The starting design is a 73-residue helical minibinder set against a HigB family toxin of a type II toxin-antitoxin system, from a Poribacteria bacterium.

Target sequence: MRIDRENELAKFAERHPNTRASLNHWAQLMREGSFKSIIELREAFGRVAPVKVRPKRFNRDSITLTVFNISGNDARLIAVVHYAKQVVIIDQVLTHDEYDTGNWRK

Starting binder sequence: DDDIDEFIKSILKIAKKKSKDPDEIIKLLEKAYKQIEKSKDMDPDFKFFILLRLDRIINAIEQNKDFFKEFED

Co-folded model of the target and the binder:
């Protein structure tokens, strides 16, 4: 799959070097793979969850973000996945504590 | 190299050039949001992510209006 905004991984890894190897592995596996559903993502990446959010200006519409657990609980990778186009757009990479605040949903 | 990030940067640059008032910046960004939302020529996935990013940026400015006012002087 093609990865957009991949530089977000390097930025996070600079702040959290212990996550670099796992983020690089995620990127390699994503580039080399062709995943057609959340089920196939879970088979390859383990803990992957769909999360619905309702952005204020999307007027009653919810959207689905895909959340990957990286390095156990060291990081959360939040992305928009377009299965038909085979594109993953990285939204944010967060620490476990940043993710648990829920601010990334807003 | 990321077209999404460059598109957002251009919108922000235009808004910040026109005003330093957070309320005016919000109005300009909401106008840009509506113009992009109505666009039929943009790739739907690119458009979707641009709108998501703008929504988050506008929310962040709204939550920090008092912080911006302190920097005007």
């Amino acid at each position: 799959m093609r990865i957009d905004r991949e530089n977000e991984l390097a930025k996070f890894a600079e702040r959290h070097p212990n996550t670099r190897a796992s983020l690089n592995h995620w990127a390699q596996l994503m580039r080399e793979g062709s995943f057609k559903s959340i089920i196939e993502l879970r088979e390859a990446f383990g803990r992957v969850a769909p999360v619905k959010v309702r952005p204020k200006r999307f007027n009653r519409d919810s959207i689905t973000l895909t959340v990957f657990n990286i390095s156990g609980n060291d990081a959360r990778l939040i992305a928009v996945v377009h299965y038909a186009k085979q594109v993953v757009i990285i939204d944010q990479v967060l620490t476990h504590d940043e993710y648990d605040t829920g601010n990334w949903r807003k | 190299d990321d077209d999404i990030d460059e598109f957002i940067k251009s919108i922000l640059k235009i808004a910040k050039k026109k005003s330093k008032d957070p309320d005016e910046i919000i109005k300009l960004l909401e106008k840009a949001y509506k113009q992009i939302e109505k666009s039929k020529d943009m790739d739907p996935d690119f458009k979707f992510f641009i709108l998501l990013r703008l929504d988050r940026i506008i929310n962040a400015i709204e939550q920090n209006k008092d912080f911006f006012k302190e920097f005007e002087d």

Helix 3 of the binder supplies most of the interface. Its F48, F49 and L52 rest on a largely hydrophobic surface that includes the target's F58, I63, V80 and I89. Further along, binder D55, N59 and E62 meet the loop bearing target K56 and R57, while binder R56 pairs with target D91. Helix 1 lies against target R5, and helix 2 reaches target R57.

All structures and binding outcomes here are computed, and none has been tested by experiment. Each step is compared with the baseline, the best design up to that point, and every substitution is in the binder.

## Step 1: L52Y

Problem: How would predicted binding shift if the binder took on L52Y?

Solution: It would probably not shift. The leucine sits against target P55, F58 and I63. Tyrosine gives up F58 but reaches target L65 and hydrogen-bonds to D91, while binder F48 loses touch with target I63 and V80. Gains and losses appear to cancel, and L52 stays.

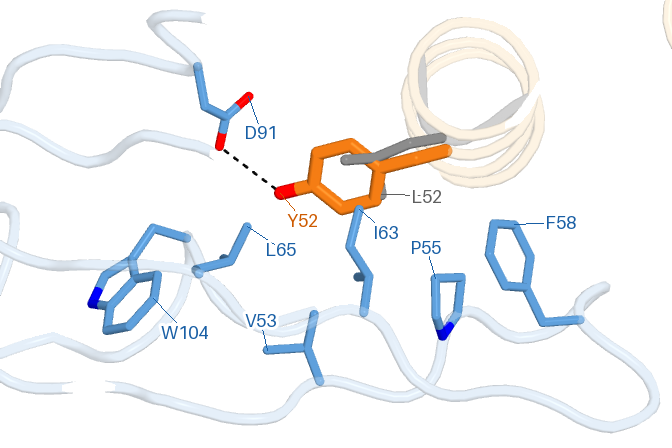
L52Y near target P55, F58, I63, L65 and D91, with the old side chain in gray, the new one in orange and target residues in blue. Throughout, dashed lines are the polar contacts of just the one model drawn; the description keeps to bonds found in a majority of the models.

## Step 2: D55N

Problem: What does D55N do to modelled binding?

Solution: It strengthens it. Asparagine trades the salt bridge to target R57 for a hydrogen bond, keeps the backbone bonds to that residue, and bonds to the backbone of target K106 in place of K56. Binder N59 also reaches K106, and binder R56 settles against target W104. An amide both donates and accepts hydrogen bonds, which may help it link these parts of the target. D55N joins the baseline.

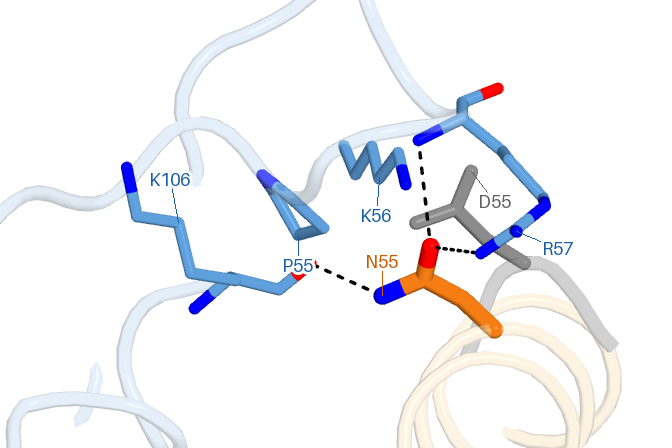
D55N with target P55, K56, R57 and K106.

## Step 3: R53F

Problem: Is R53F predicted to be a gain-of-affinity substitution?

Solution: No, it reduces predicted affinity. In the baseline, binder R53 lies near the like charge of target R5 but forms a salt bridge with target D91. Phenylalanine touches target R5, I89 and D91 without any charge. The salt bridge seems worth more than the added packing and relief from repulsion, so R53 stays.

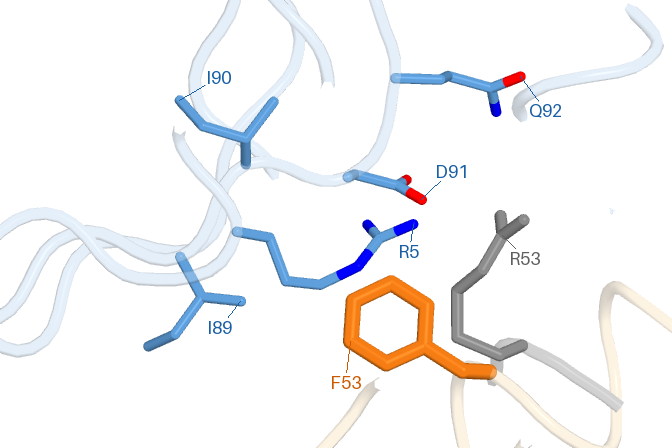
R53F with target R5, I89 and D91.

## Step 4: E62Y

Problem: Does the E62Y variant enhance computed binding?

Solution: No, it sharply reduces it. The glutamate forms salt bridges with target K56 and R57, whereas tyrosine finds no lasting partner. This positively charged loop probably needs an acid that can reach it. E62 is retained.

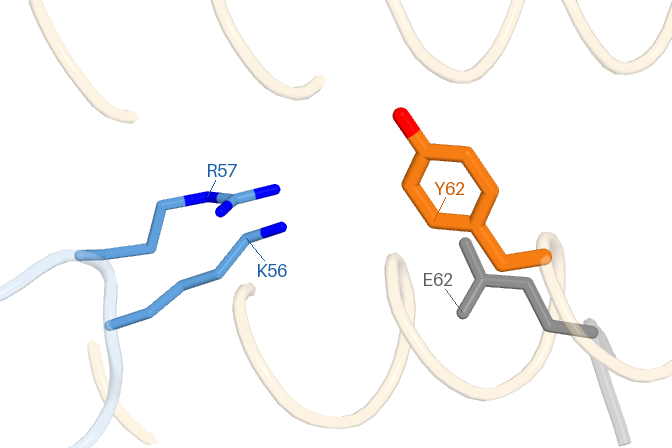
E62Y with target K56 and R57.

## Step 5: L51V and R56Y

Problem: How does L51V with R56Y look for predicted binding?

Solution: Very poor; it deteriorates greatly. In the baseline, binder L51 touches target F58, and binder R56 pairs with target D91 and bonds to the W104 backbone. The variant cannot be placed reliably on the target, so its contacts are unknown. Neither substitution can be blamed alone here, and both are dropped.

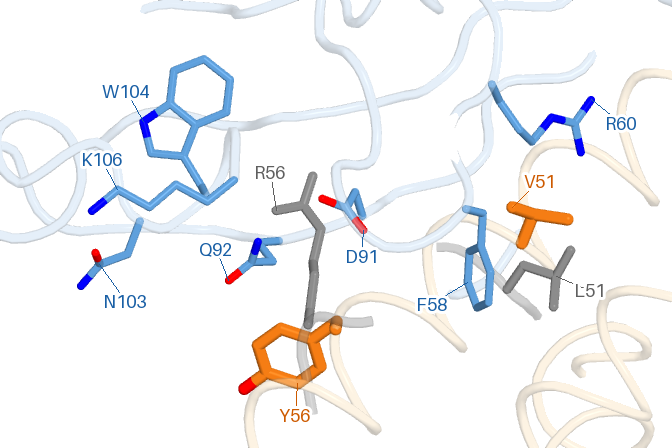
L51V and R56Y with target F58, D91, Q92 and W104.

## Step 6: D5L and F49V

Problem: How would modelled binding shift with D5L and F49V together?

Solution: It would likely weaken. Leucine gives up the aspartate's salt bridge to target R5 and only grazes target K11. The ring of binder F49 spans target R5, V80, I89 and D91, but the small valine reaches only I89. Either loss could matter, and the baseline stands.

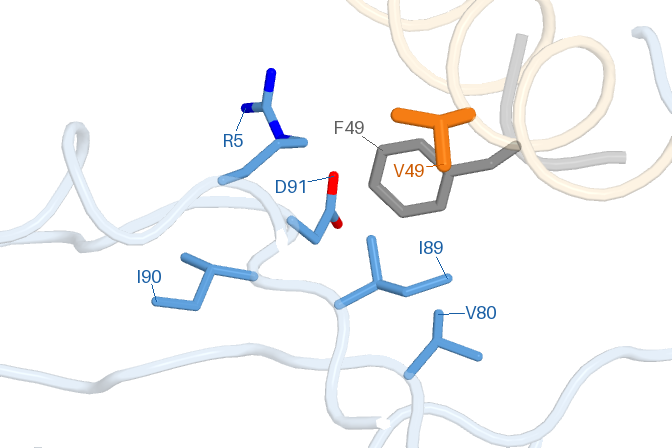
F49V with target R5, V80, I89 and D91.

## Step 7: Y33I and E62D

Problem: What do Y33I and E62D together do to predicted binding?

Solution: They weaken it. Isoleucine still touches target R57 but cannot make tyrosine's hydrogen bond to its backbone. Aspartate keeps the charge of E62, yet loses the salt bridges to target K56 and R57, probably because it is shorter. Binder N55 also loses its backbone bonds with R57. The cost cannot be divided between the substitutions, and neither is kept.

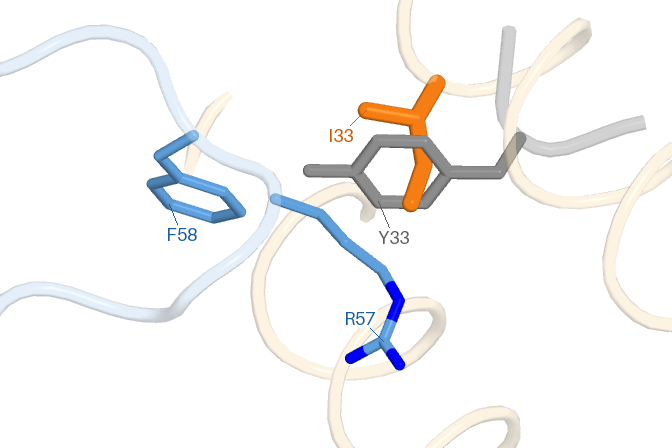
Y33I with target R57 and F58.

## Step 8: I4Y

Problem: Is I4Y expected to be a gain-of-affinity substitution?

Solution: Yes, predicted affinity improves greatly. Isoleucine touches only target R5. Tyrosine lies against target D4, R5 and I89 and hydrogen-bonds to D4, while binder F49 gains contact with target I90. A large ring with a polar tip seems well suited to this mix of charged and hydrophobic residues. I4Y enters the baseline.

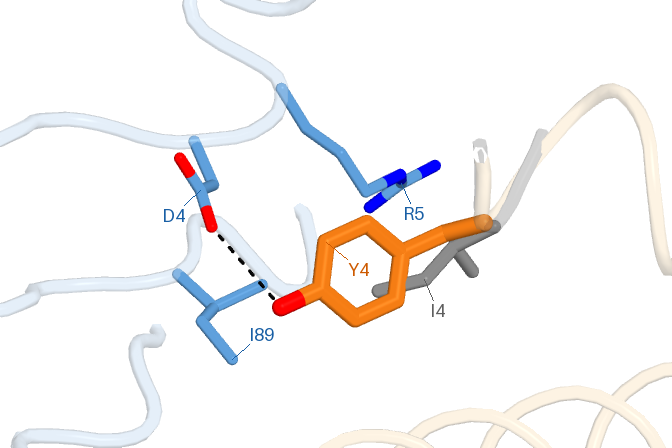
I4Y with target D4, R5 and I89.

## Step 9: R56F

Problem: Does the R56F variant enhance modelled binding?

Solution: No, it reduces it severely. Arginine supplies a salt bridge to target D91 and a hydrogen bond to the W104 backbone. Phenylalanine can make neither and lies against target R105 and K106 instead, while binder N55 loses its bond to K106. Packing apparently cannot replace these polar links, so R56 stays.

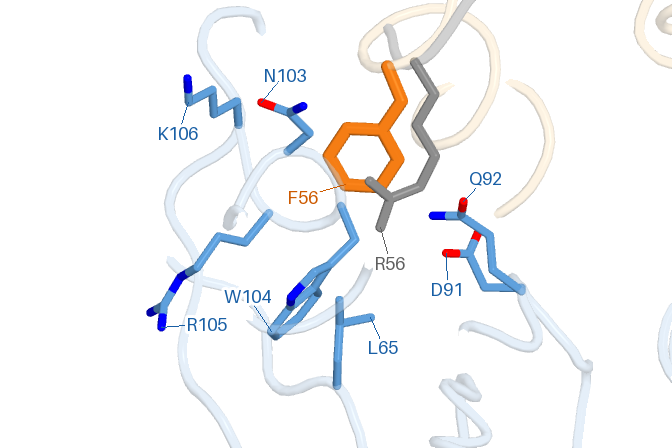
R56F with target D91, W104, R105 and K106.

## Step 10: R56L

Problem: How does R56L look for computed binding?

Solution: Very poor; it falls steeply. No dependable bound arrangement emerges, so leucine's contacts cannot be described. Every replacement tried for binder R56 removes its positive charge and fares badly, suggesting that its hold on target D91 and W104 anchors the binder. The baseline is unchanged.

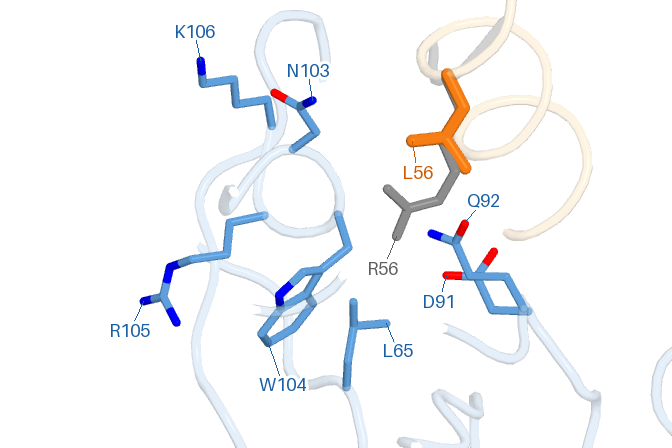
R56L, laid onto the earlier design's pose, with target D91, Q92 and W104.

## Step 11: D2S and Y33F

Problem: How would predicted binding shift if the binder took on D2S and Y33F?

Solution: It would probably strengthen. Binder position 2 only brushes target R5, before and after. Phenylalanine loses tyrosine's bond to the target R57 backbone but keeps contact with R57 and adds F58, which binder L52 now leaves. The new aromatic contact is a plausible cause, though neither substitution is tested alone. Both are carried forward.

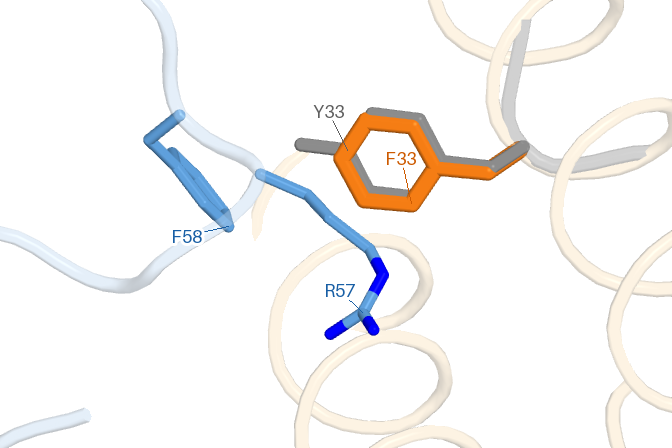
Y33F with target R57 and F58.

## Step 12: D23K and D45L

Problem: What do D23K and D45L together do to modelled binding?

Solution: Nothing notable; it holds steady. Binder position 23 makes no persistent target contact in either form. At position 45, leucine keeps target H82 and exchanges a salt bridge with K85 for hydrophobic contact with V87 and I89. Binder R53 and R56 each lose some contact with target D91. The trade looks even, and neither substitution is adopted.

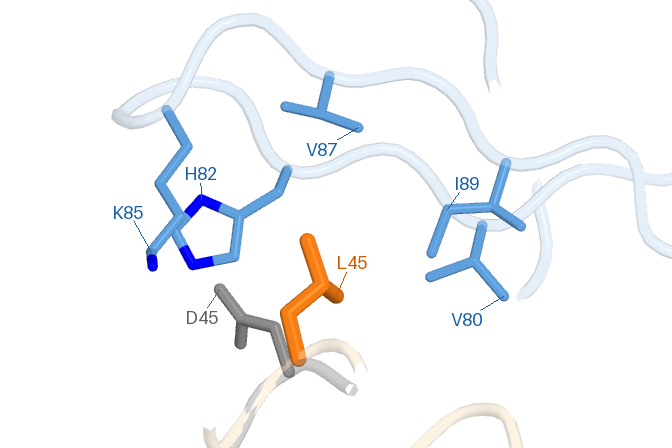
D45L with target H82, K85, V87 and I89.

## Step 13: E37R

Problem: Is E37R a gain-of-affinity substitution in the predictions?

Solution: No, predicted affinity is essentially unchanged. Glutamate only skims target N59, while arginine forms a salt bridge with target D61 and bonds to the R57 backbone. The contacts do not explain why this brings no gain. E37 remains.

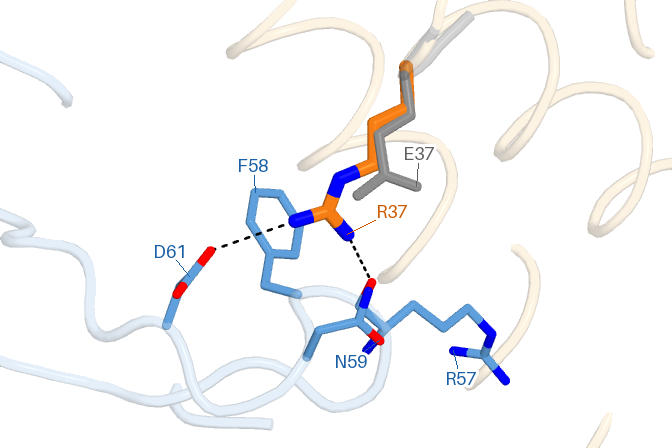
E37R with target R57, N59 and D61.

## Step 14: F49V and I58L

Problem: Does combining F49V with I58L enhance predicted binding?

Solution: No, it reduces it greatly. Valine again holds only target I89, abandoning R5, V80, I90 and D91. Leucine at binder position 58 touches target R57 just as isoleucine does. The missing ring is the likelier cause, since both variants containing F49V lose ground, but it is never tried alone. The pair is discarded.

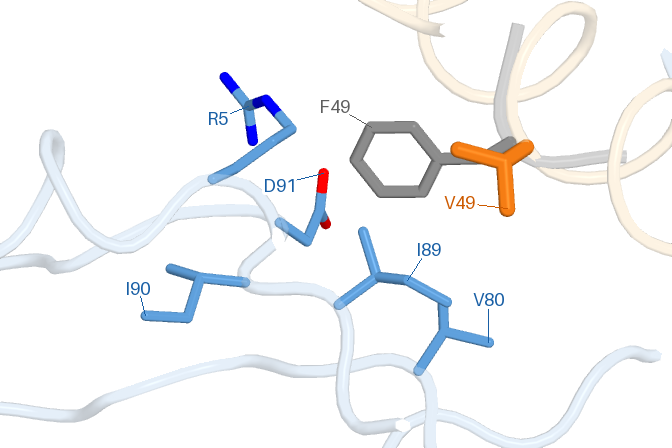
F49V with target R5, V80, I89, I90 and D91.

## Step 15: F33L

Problem: How does F33L look for modelled binding?

Solution: Very poor; it worsens markedly. Leucine keeps target R57 but loses F58, and binder N55 forfeits hydrogen bonds to R57. New contacts from binder E37 to target F58 and N59 do not compensate. The Y33I variant also disturbs binder N55, so an aromatic ring here may hold the target loop in place. F33 stays.

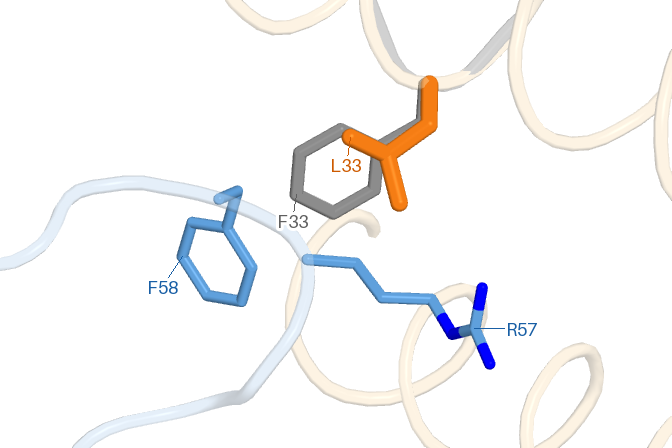
F33L with target R57 and F58.

## Step 16: Q63E

Problem: How would computed binding shift with Q63E?

Solution: It would probably stay much the same. Glutamine makes only glancing contact with target N103, and glutamate adds an equally faint touch on K106. The position seems too peripheral for the charge to matter, and Q63 is retained.

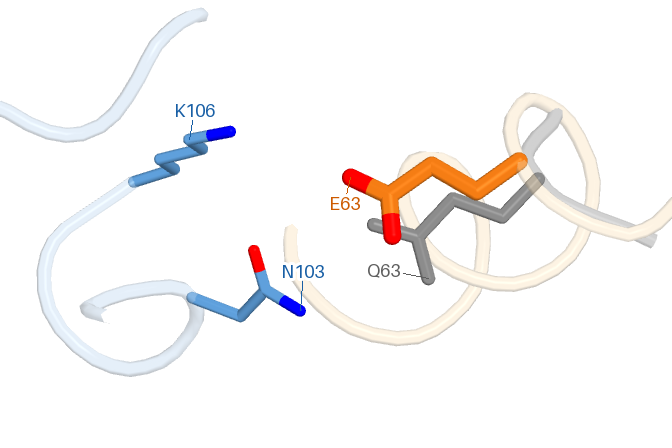
Q63E with target N103 and K106.

## Step 17: D45A and E62D

Problem: What do D45A and E62D together do to predicted binding?

Solution: They weaken it greatly. Alanine keeps target H82 but loses the K85 salt bridge, without the extra packing that leucine offers. Aspartate at binder position 62 again forms no salt bridge and merely grazes target K56. Binder R53 and R56 also lose some contact with target D91. Both substitutions may contribute, and neither is kept.

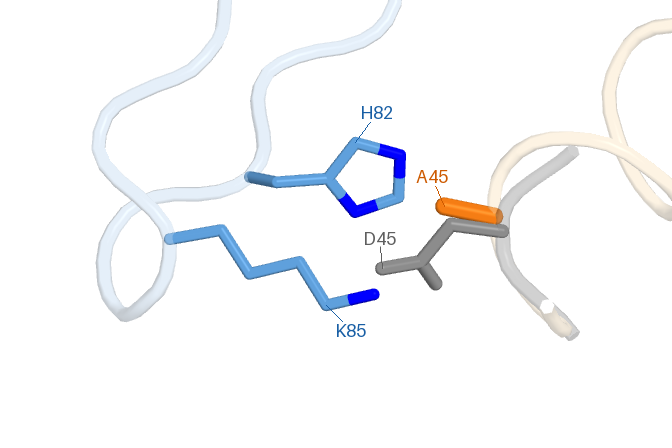
D45A with target H82 and K85.

## The resulting design

The best design carries D2S, I4Y, Y33F and D55N. It is predicted to bind far better than the starting design, and its interface is modelled with confidence.

Final binder sequence: DSDYDEFIKSILKIAKKKSKDPDEIIKLLEKAFKQIEKSKDMDPDFKFFILLRLNRIINAIEQNKDFFKEFED

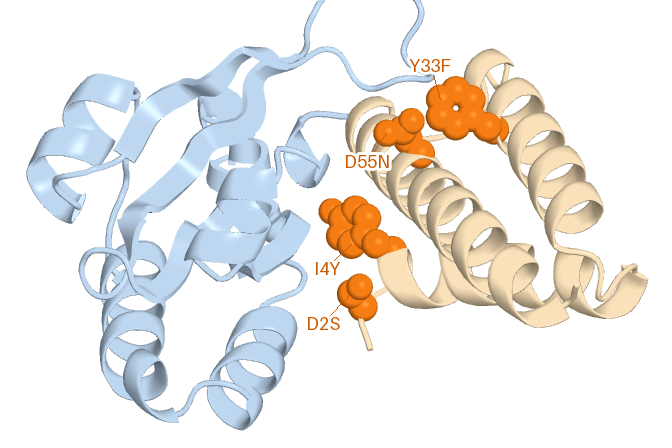
The whole final complex, with the target in pale blue, the binder in pale orange and side chains that differ from the start as orange spheres.

## What this target wants

The predictions favor long, charged side chains facing the target's charges. Binder R56 engages target D91 and the W104 backbone, binder R53 also pairs with D91, and binder E62 reaches target K56 and R57. At binder position 55, asparagine is preferred to aspartate, apparently because it links target R57 with K106.

They also favor aromatic rings: binder Y4 against target D4, R5 and I89, binder F33 against target R57 and F58, and probably binder F49 across target V80, I89 and I90. Binder positions 37, 52 and 63 tolerate the alternatives tried without gaining, and position 45 appears to accept either a salt bridge or broader hydrophobic packing.

The changes to avoid, by these predictions, are replacing binder R53 or R56 with hydrophobic residues, removing the acid at position 62, and exchanging the ring at position 33 for an aliphatic side chain. Shortening E62 or shrinking F49 also looks costly, though that evidence comes only from paired substitutions.